Interviewer: Let's begin with the surface. The target is the 19kDa subunit of RNA polymerase from Ochrophyta, perhaps only one domain of it. What does the binder cover?

Target sequence: MFYVKTLEHEIELEPIHFGQKLRATIVRLLKEEVEGLALANYGFVVNVIEVPEEQIRSGIIEYDTGNVVFYVKYTALLLRPFINEVVDATVAQCNELGFFAYVGPLRIFVSKHSMPEDMFNGFDGERDSWVSDDKEVVIASGCGVRLKIKGRTVEQGNITAIGTIKDNYLGLIDDGSGEAEVM
Starting binder sequence: QSPRAYAEAIAKKYGAKIVVRPGYDEDDDDEEVPINMTPKQFLSYIKSNDSMNPKYKKRQLEALEKELQ

Predicted complex (target, then binder):
Amino acid sequence: MFYVKTLEHEIELEPIHFGQKLRATIVRLLKEEVEGLALANYGFVVNVIEVPEEQIRSGIIEYDTGNVVFYVKYTALLLRPFINEVVDATVAQCNELGFFAYVGPLRIFVSKHSMPEDMFNGFDGERDSWVSDDKEVVIASGCGVRLKIKGRTVEQGNITAIGTIKDNYLGLIDDGSGEAEVM
Amino acid sequence: QSPRAYAEAIAKKYGAKIVVRPGYDEDDDDEEVPINMTPKQFLSYIKSNDSMNPKYKKRQLEALEKELQ
Repeated sequence: MFYVKTLEHEIELEPIHFGQKLRATIVRLLKEEVEGLALANYGFVVNVIEVPEEQIRSGIIEYDTGNVVFYVKYTALLLRPFINEVVDATVAQCNELGFFAYVGPLRIFVSKHSMPEDMFNGFDGERDSWVSDDKEVVIASGCGVRLKIKGRTVEQGNITAIGTIKDNYLGLIDDGSGEAEVM
Repeated sequence: QSPRAYAEAIAKKYGAKIVVRPGYDEDDDDEEVPINMTPKQFLSYIKSNDSMNPKYKKRQLEALEKELQ
């Protein structure tokens, strides 16, 4: 789910920025361009951790504008769903088809077919919840659930996933040993 | 510094765990270094990170607090 990696990004600057604050400008623009972005092969950029000074290479002058393209290596914390990974997520909403949960910016759908058999017919439309046959388990908005990633979809500018709670040790996790943990 | 060094610093500061097996943590592990963060640890990471893009940080905090209600 979360991982650290070094990535590269191109920053184009006008000559007005080539003064003493060049590095600070590059780092600011890099963060503005990449933080929060969903990169198709790498996932969501949670945050740029570090831009080592030696990893900012002055690059090619664009002869049309006089701008300089800088090649910036940076280290970031990333968020990417891995198939068969077990994660803890927070339920956002339920409907008659299943429920949506989040891990940060990542939206995960769990269909009713990916729920235990004692929950398959348990949608309560008045409370927007999924309830087990014995009513001991209630999954609703704000609940913590442990789920396994079964699939992911990469779109332009977004990543979504499909999950299941239909295995042992999966499902509701915030109900008994104390208050729900802060995400 | 390598991705591993940063991952170890994050793990130490926030009480998170590096998922990578010890036998693989040399040269091959520096490219992608998994960290197992709980929702609480991730919220703490976002809250304490003053260098993040302020607009993005605000959106992340709002989303995380809404998810925790």

Designer: Mostly a strand-rich face. The target's Phe2, Val46, Leu77 and Leu79 give it a greasy centre, Lys5 and Arg80 add positive charge, and Gly104 and Pro105 form a loop at one edge. The binder, a small protein of 69 residues, sets three helices and a long loop against it. In the loop, the backbones of Val33 and Ile35 hydrogen-bond to the backbones of target Val4 and Phe2. Every structure and every ranking we discuss is a computed prediction; nobody has measured binding.

Interviewer: The first variant carries E32M, in the loop, and E67M, near the end of the third helix. How does it fare?

Designer: It ranks worse, so the starting design stays the template. Glu32 forms salt bridges with the target's Lys5 and Arg80; Met32 rests on Tyr3 and Phe82 instead. Met67 keeps Glu67's contact with Thr90 and adds Tyr102. Losing a negative charge beside two positive ones probably hurts, though the paired mutations can't be separated.

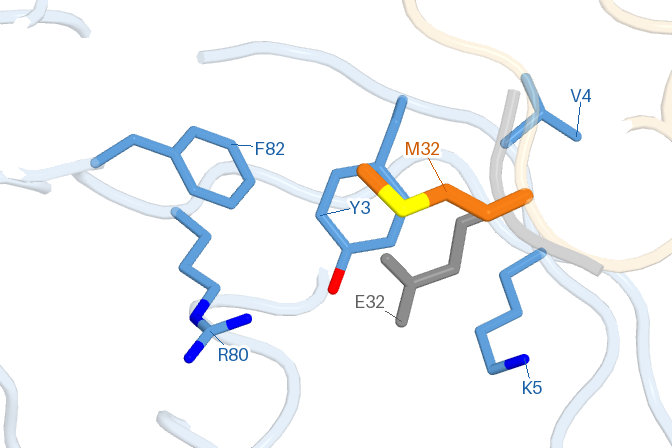
E32M in close-up, with the old side chain in gray, the new one in orange and the target's Tyr3, Val4, Lys5, Arg80 and Phe82 in blue. Each close-up shows one of several predicted models, with close polar atoms joined by dashes; the text goes by what most predictions agree on, which may be fewer bonds.

Interviewer: Next come E31Q, in the same loop, and A63E, in the third helix.

Designer: That variant ranks better and becomes the template. The contacts don't explain why. Glu31 gives up a salt bridge with target Lys5, and Gln31 only grazes Val4 and Lys5. Nearby, Glu32 loses its own bridge to Lys5. Ala63 had no lasting contact, and Glu63 makes just a slight one with Gly104.

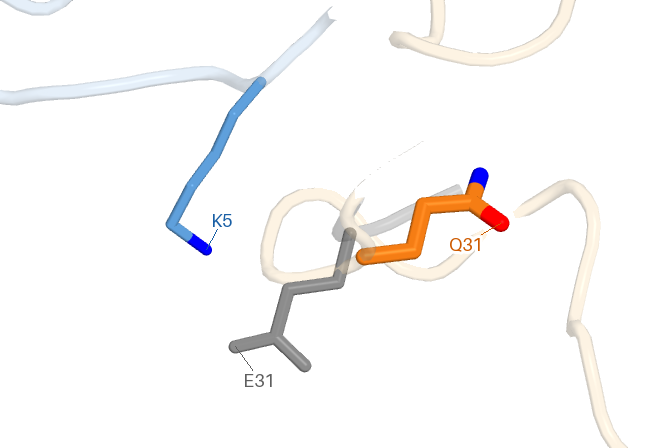
E31Q in close-up, with the target's Lys5.

Interviewer: Then F42A, in the second helix, together with Y56P, in the third.

Designer: It ranks far worse, and the template is unchanged. Phe42 sits against the target's Phe2 and Val46, while Tyr56 covers Glu35, Gly36 and Val46. With both replaced, the model no longer places the binder with any confidence. Alanine is much smaller than phenylalanine, and proline tends to disrupt helices, so either mutation may contribute.

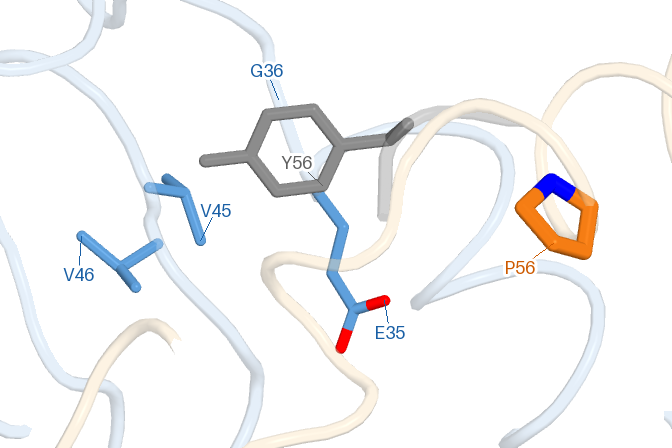
Y56P in close-up, the variant laid onto the template's pose, with the target's Glu35, Gly36, Val45 and Val46.

Interviewer: What about Y6L, in the first helix, with E67Q?

Designer: This variant ranks better, and we carry both mutations forward. Leu6 touches the same target residues as Tyr6 did: Ile49, Glu50 and Thr75. Glu67 lay against Thr90 and Tyr102; the side chain of Gln67 hydrogen-bonds to the backbone of Gly104. The backbone of binder Gln1 also gains a hydrogen bond to Glu50, while Pro3 loses its contact with Val4. The neutral, polar glutamine may suit that loop, but the gain belongs to the pair.

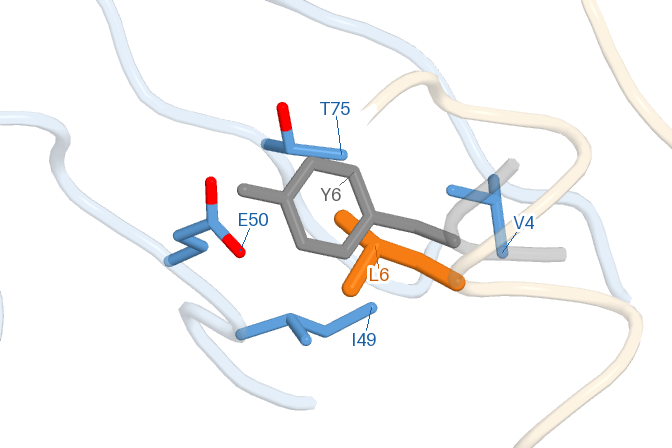
Y6L in close-up, with the target's Val4, Ile49, Glu50 and Thr75.

Interviewer: Now D30T and M37R, both in the loop.

Designer: Far worse in the ranking, so the template stands. Asp30 pairs with target Lys5 through a salt bridge and a backbone hydrogen bond, and Met37 lies on Phe2 and Leu77. The variant has no pose the model trusts. One mutation removes a charge that matches Lys5, and the other puts a charge against greasy side chains; both changes look unfavourable, but their shares are unknown.

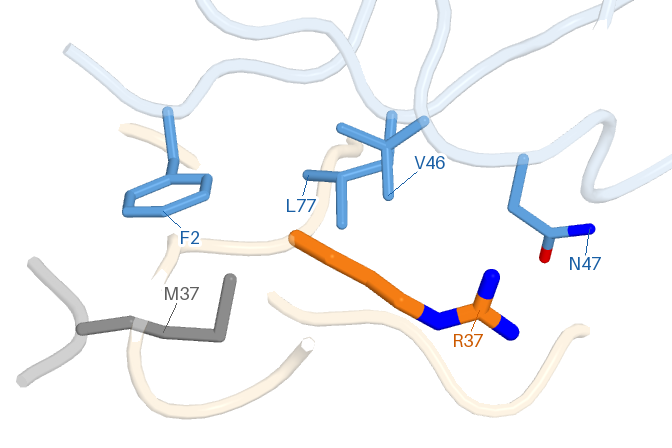
M37R in close-up, the variant laid onto the template's pose, with the target's Phe2, Val46, Asn47 and Leu77.

Interviewer: P39L stands alone, at the second helix. Does it change the ranking?

Designer: Yes, it ranks better and joins the template. Pro39 has only a glancing contact with the target's Asp88, whereas Leu39 settles against Val103. A greasy side chain meeting a greasy neighbour is a likely reason for the gain.

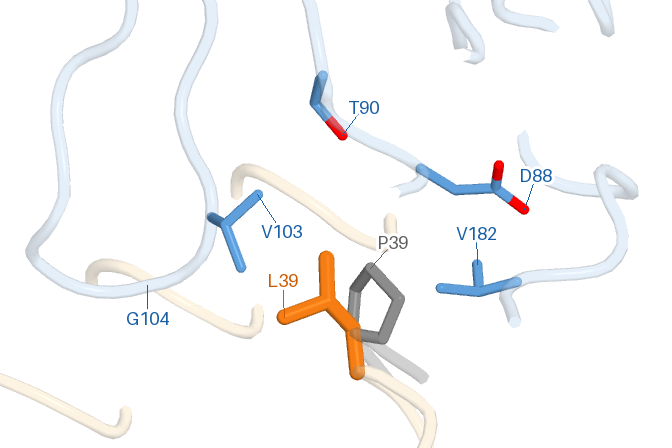
P39L in close-up, with the target's Asp88, Thr90, Val103, Gly104 and Val182.

Interviewer: The following variant pairs V33L with T38I, again in the loop.

Designer: It ranks far worse and is dropped. Val33 joins target Val4 backbone to backbone, and Thr38 has no lasting contact. In the variant, the confident pose is gone. The contacts don't say why: leucine also has a backbone that could make that bond, and nothing isolates either mutation.

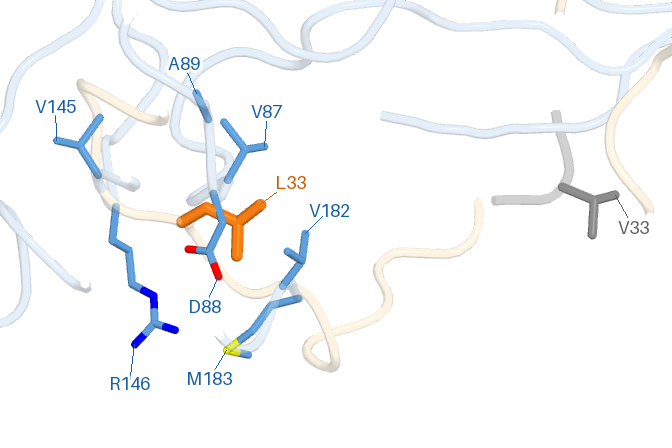
V33L in close-up, the variant laid onto the template's pose, with the target's Val87, Asp88, Ala89, Val145, Arg146, Val182 and Met183.

Interviewer: E26P, in the loop, and Q60L, in the third helix?

Designer: Together they rank better, and this variant is the new template. Residue 26 has no lasting contact with the target before or after. Gln60 brushes Gly104 and Pro105; Leu60 brushes Val46 and Pro105. Elsewhere, binder Arg21 now lies on Phe82, and Ile35 loses its side-chain contact with Val4. Such small shifts leave the improvement largely unexplained.

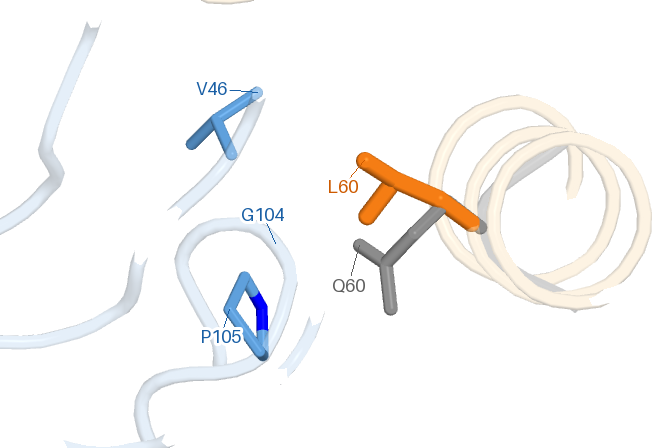
Q60L in close-up, with the target's Val46, Gly104 and Pro105.

Interviewer: Q1E changes the binder's very first residue. What happens?

Designer: It ranks level with the template, which we keep. Gln1 reaches target Glu50 through a backbone hydrogen bond, and Glu1 does the same. Since the side chain isn't making that contact, its identity probably matters little here.

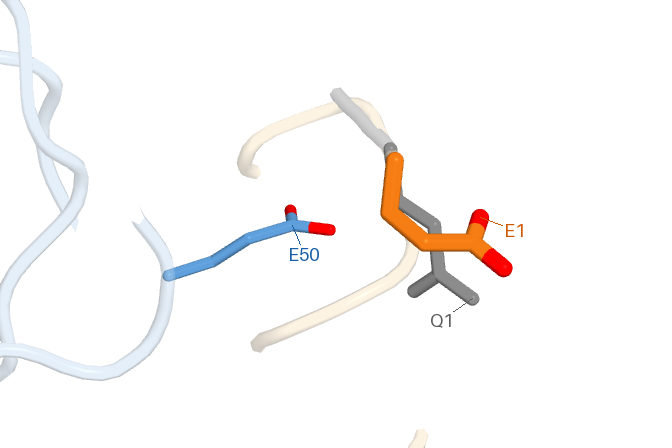
Q1E in close-up, with the target's Glu50.

Interviewer: Then L6Y with Q67E, which puts the starting residues back at both positions.

Designer: The variant ranks far worse, and the template holds. Tyr6 covers the same target residues as Leu6. Glu67 still bonds to the backbone of Gly104, but loses Gln67's backbone hydrogen bond to Thr90 and its packing on Thr90 and Gly104. Gln1 and Asn53 also lose contacts, with Glu50 and Glu35. This agrees with the earlier gain from the opposite pair, again without dividing the credit.

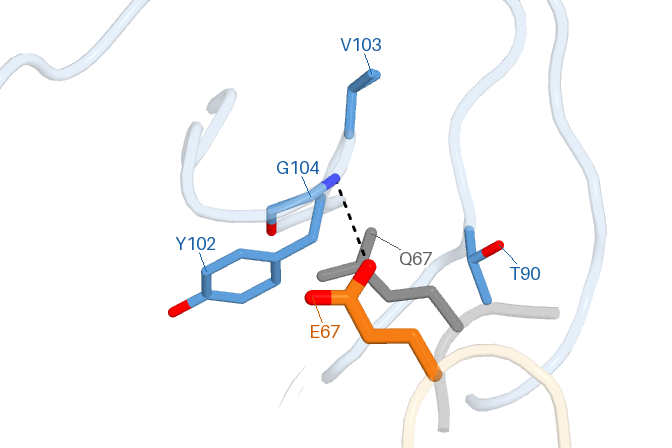
Q67E in close-up, with the target's Thr90, Tyr102, Val103 and Gly104.

Interviewer: Q67L tests that position by itself.

Designer: Also far worse, and the template stays put. Gln67 has hydrogen bonds to Thr90 and to the backbone of Gly104, and packs on Tyr102. Leu67 has neither bond and only skims Thr90, Tyr102 and Val103. Leucine's side chain can't hydrogen-bond, which likely accounts for part of the loss. Leu60 gains contact with Pro105, evidently not enough to compensate.

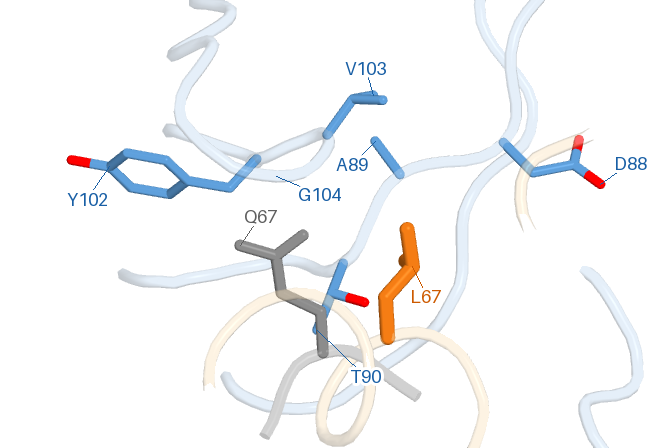
Q67L in close-up, with the target's Asp88, Ala89, Thr90, Tyr102, Val103 and Gly104.

Interviewer: Next, Q1R and L39H.

Designer: This one ranks worse, so neither mutation is kept. Arg1 retains the backbone hydrogen bond to Glu50 and adds a salt bridge to it. Leu39 skims Val103 and Gly104, while His39 has no lasting contact. Tyr56 also loses Val46, and Gln67 its bond to Thr90. Histidine is more polar than leucine, a plausible drawback beside Val103, but the pair was tried only together.

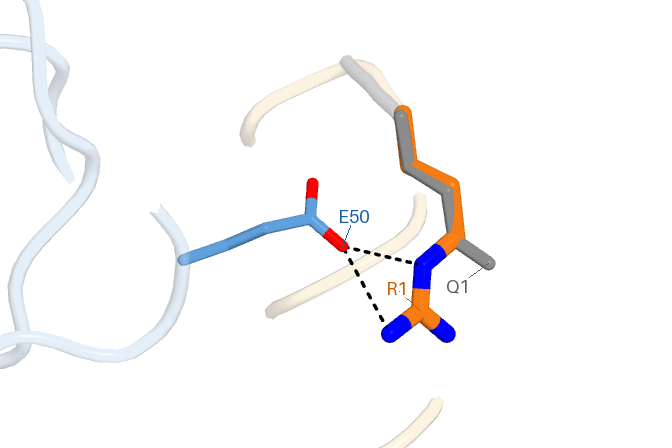
Q1R in close-up, with the target's Glu50.

Interviewer: M52F, in the loop, comes with Q67R.

Designer: It ranks far worse, leaving the template as it was. Phe52 keeps Met52's contact with Asn47 and adds Val46. Arg67 still bonds to the backbone of Gly104 and touches Tyr102, but it loses the contacts with Thr90. Arginine's larger, charged side chain may fit poorly there, though M52F could share the blame.

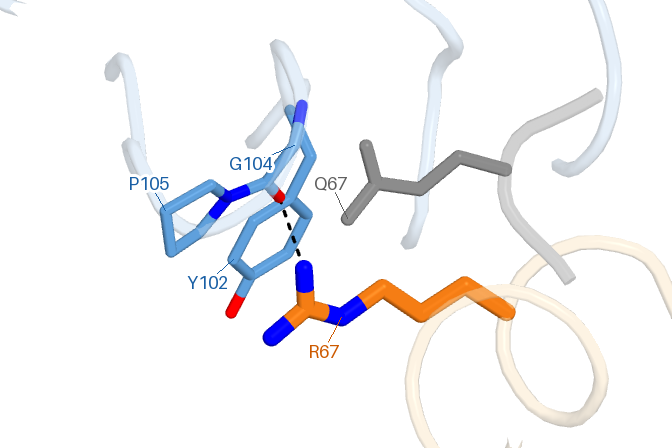
Q67R in close-up, the template's binder laid onto the variant's pose, with the target's Tyr102, Gly104 and Pro105.

Interviewer: Y56H is a single mutation in the third helix. Where does it rank?

Designer: Worse than the template, which therefore keeps Tyr56. Tyrosine covers Glu35, Gly36 and Val46. His56 still touches Glu35 and Gly36, adds Phe44, and hydrogen-bonds to the backbone of Val46, yet no longer packs on that valine. Its smaller, more polar ring is probably a weaker cover for this patch.

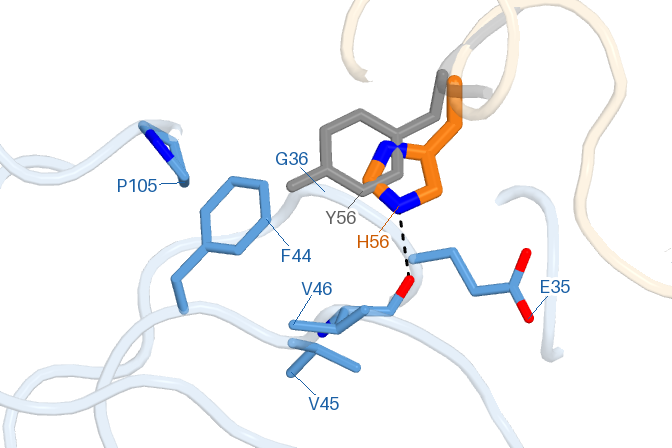
Y56H in close-up, with the target's Glu35, Gly36, Phe44, Val45, Val46 and Pro105.

Interviewer: And M37F, in the loop?

Designer: It ranks level, and the template remains. Phe37 lies on Phe2 and Leu77, just as Met37 does. Both side chains are large and greasy, so the swap plausibly costs nothing.

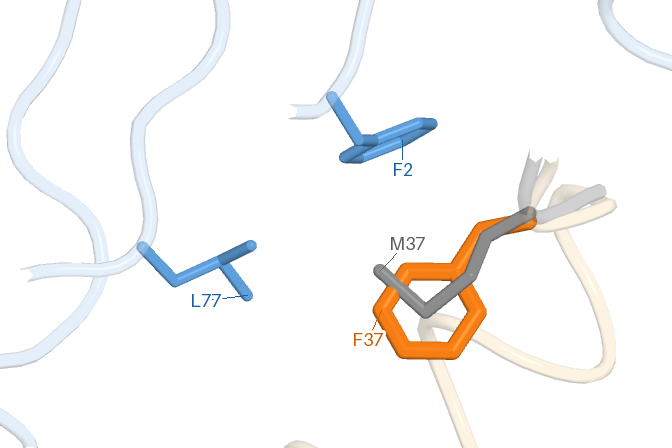
M37F in close-up, with the target's Phe2 and Leu77.

Interviewer: Which design comes out on top overall?

Designer: The template set by E26P and Q60L. It also carries E31Q, A63E, Y6L, E67Q and P39L, and it ranks far better than the starting design, with a confidently predicted interface.

Final binder sequence: QSPRALAEAIAKKYGAKIVVRPGYDPDDDDQEVPINMTLKQFLSYIKSNDSMNPKYKKRLLEELEKQLQ

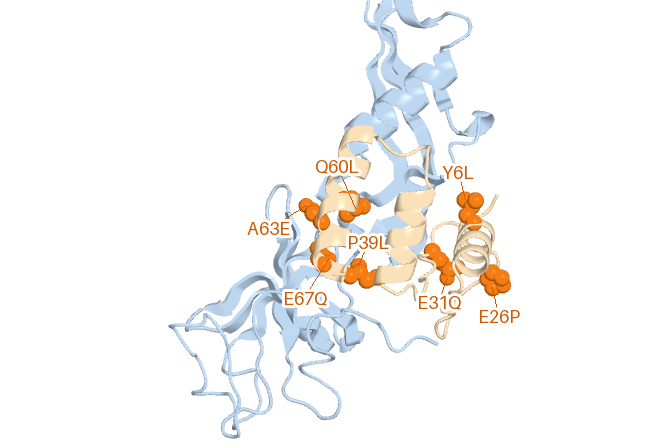
The whole final complex, with the target in pale blue, the binder in pale orange and the side chains that differ from the start as orange spheres.

Interviewer: So what does this target want from a binder?

Designer: The predictions favor large, greasy or aromatic side chains over the centre: Phe42 on Phe2, Val46 and Leu79, Met or Phe at 37 on Phe2 and Leu77, and Tyr56 beside Val46. Histidine at 56 ranks worse on its own; the evidence against alanine at 42 and arginine at 37 comes from paired mutations.

Position 67 is the most demanding. Glutamine, reaching Thr90 and Gly104, is favored over leucine in a direct test, and over glutamate and arginine in pairs. Leucine suits position 39, beside Val103, and seems to suit position 6, though that was always changed along with 67.

Near Lys5 and Arg80, acids at 30 and 32 look worth keeping, again on paired evidence. Yet E31Q sits in a better-ranked variant despite losing a salt bridge, so more charge isn't automatically better. The loop's backbone bonds to Phe2 and Val4 persist in the final design, and changing 33 and 38 together is best avoided. Position 1 is more forgiving, since its backbone makes the contact: glutamate ranks level there, and arginine's extra salt bridge doesn't rescue the variant that carries it.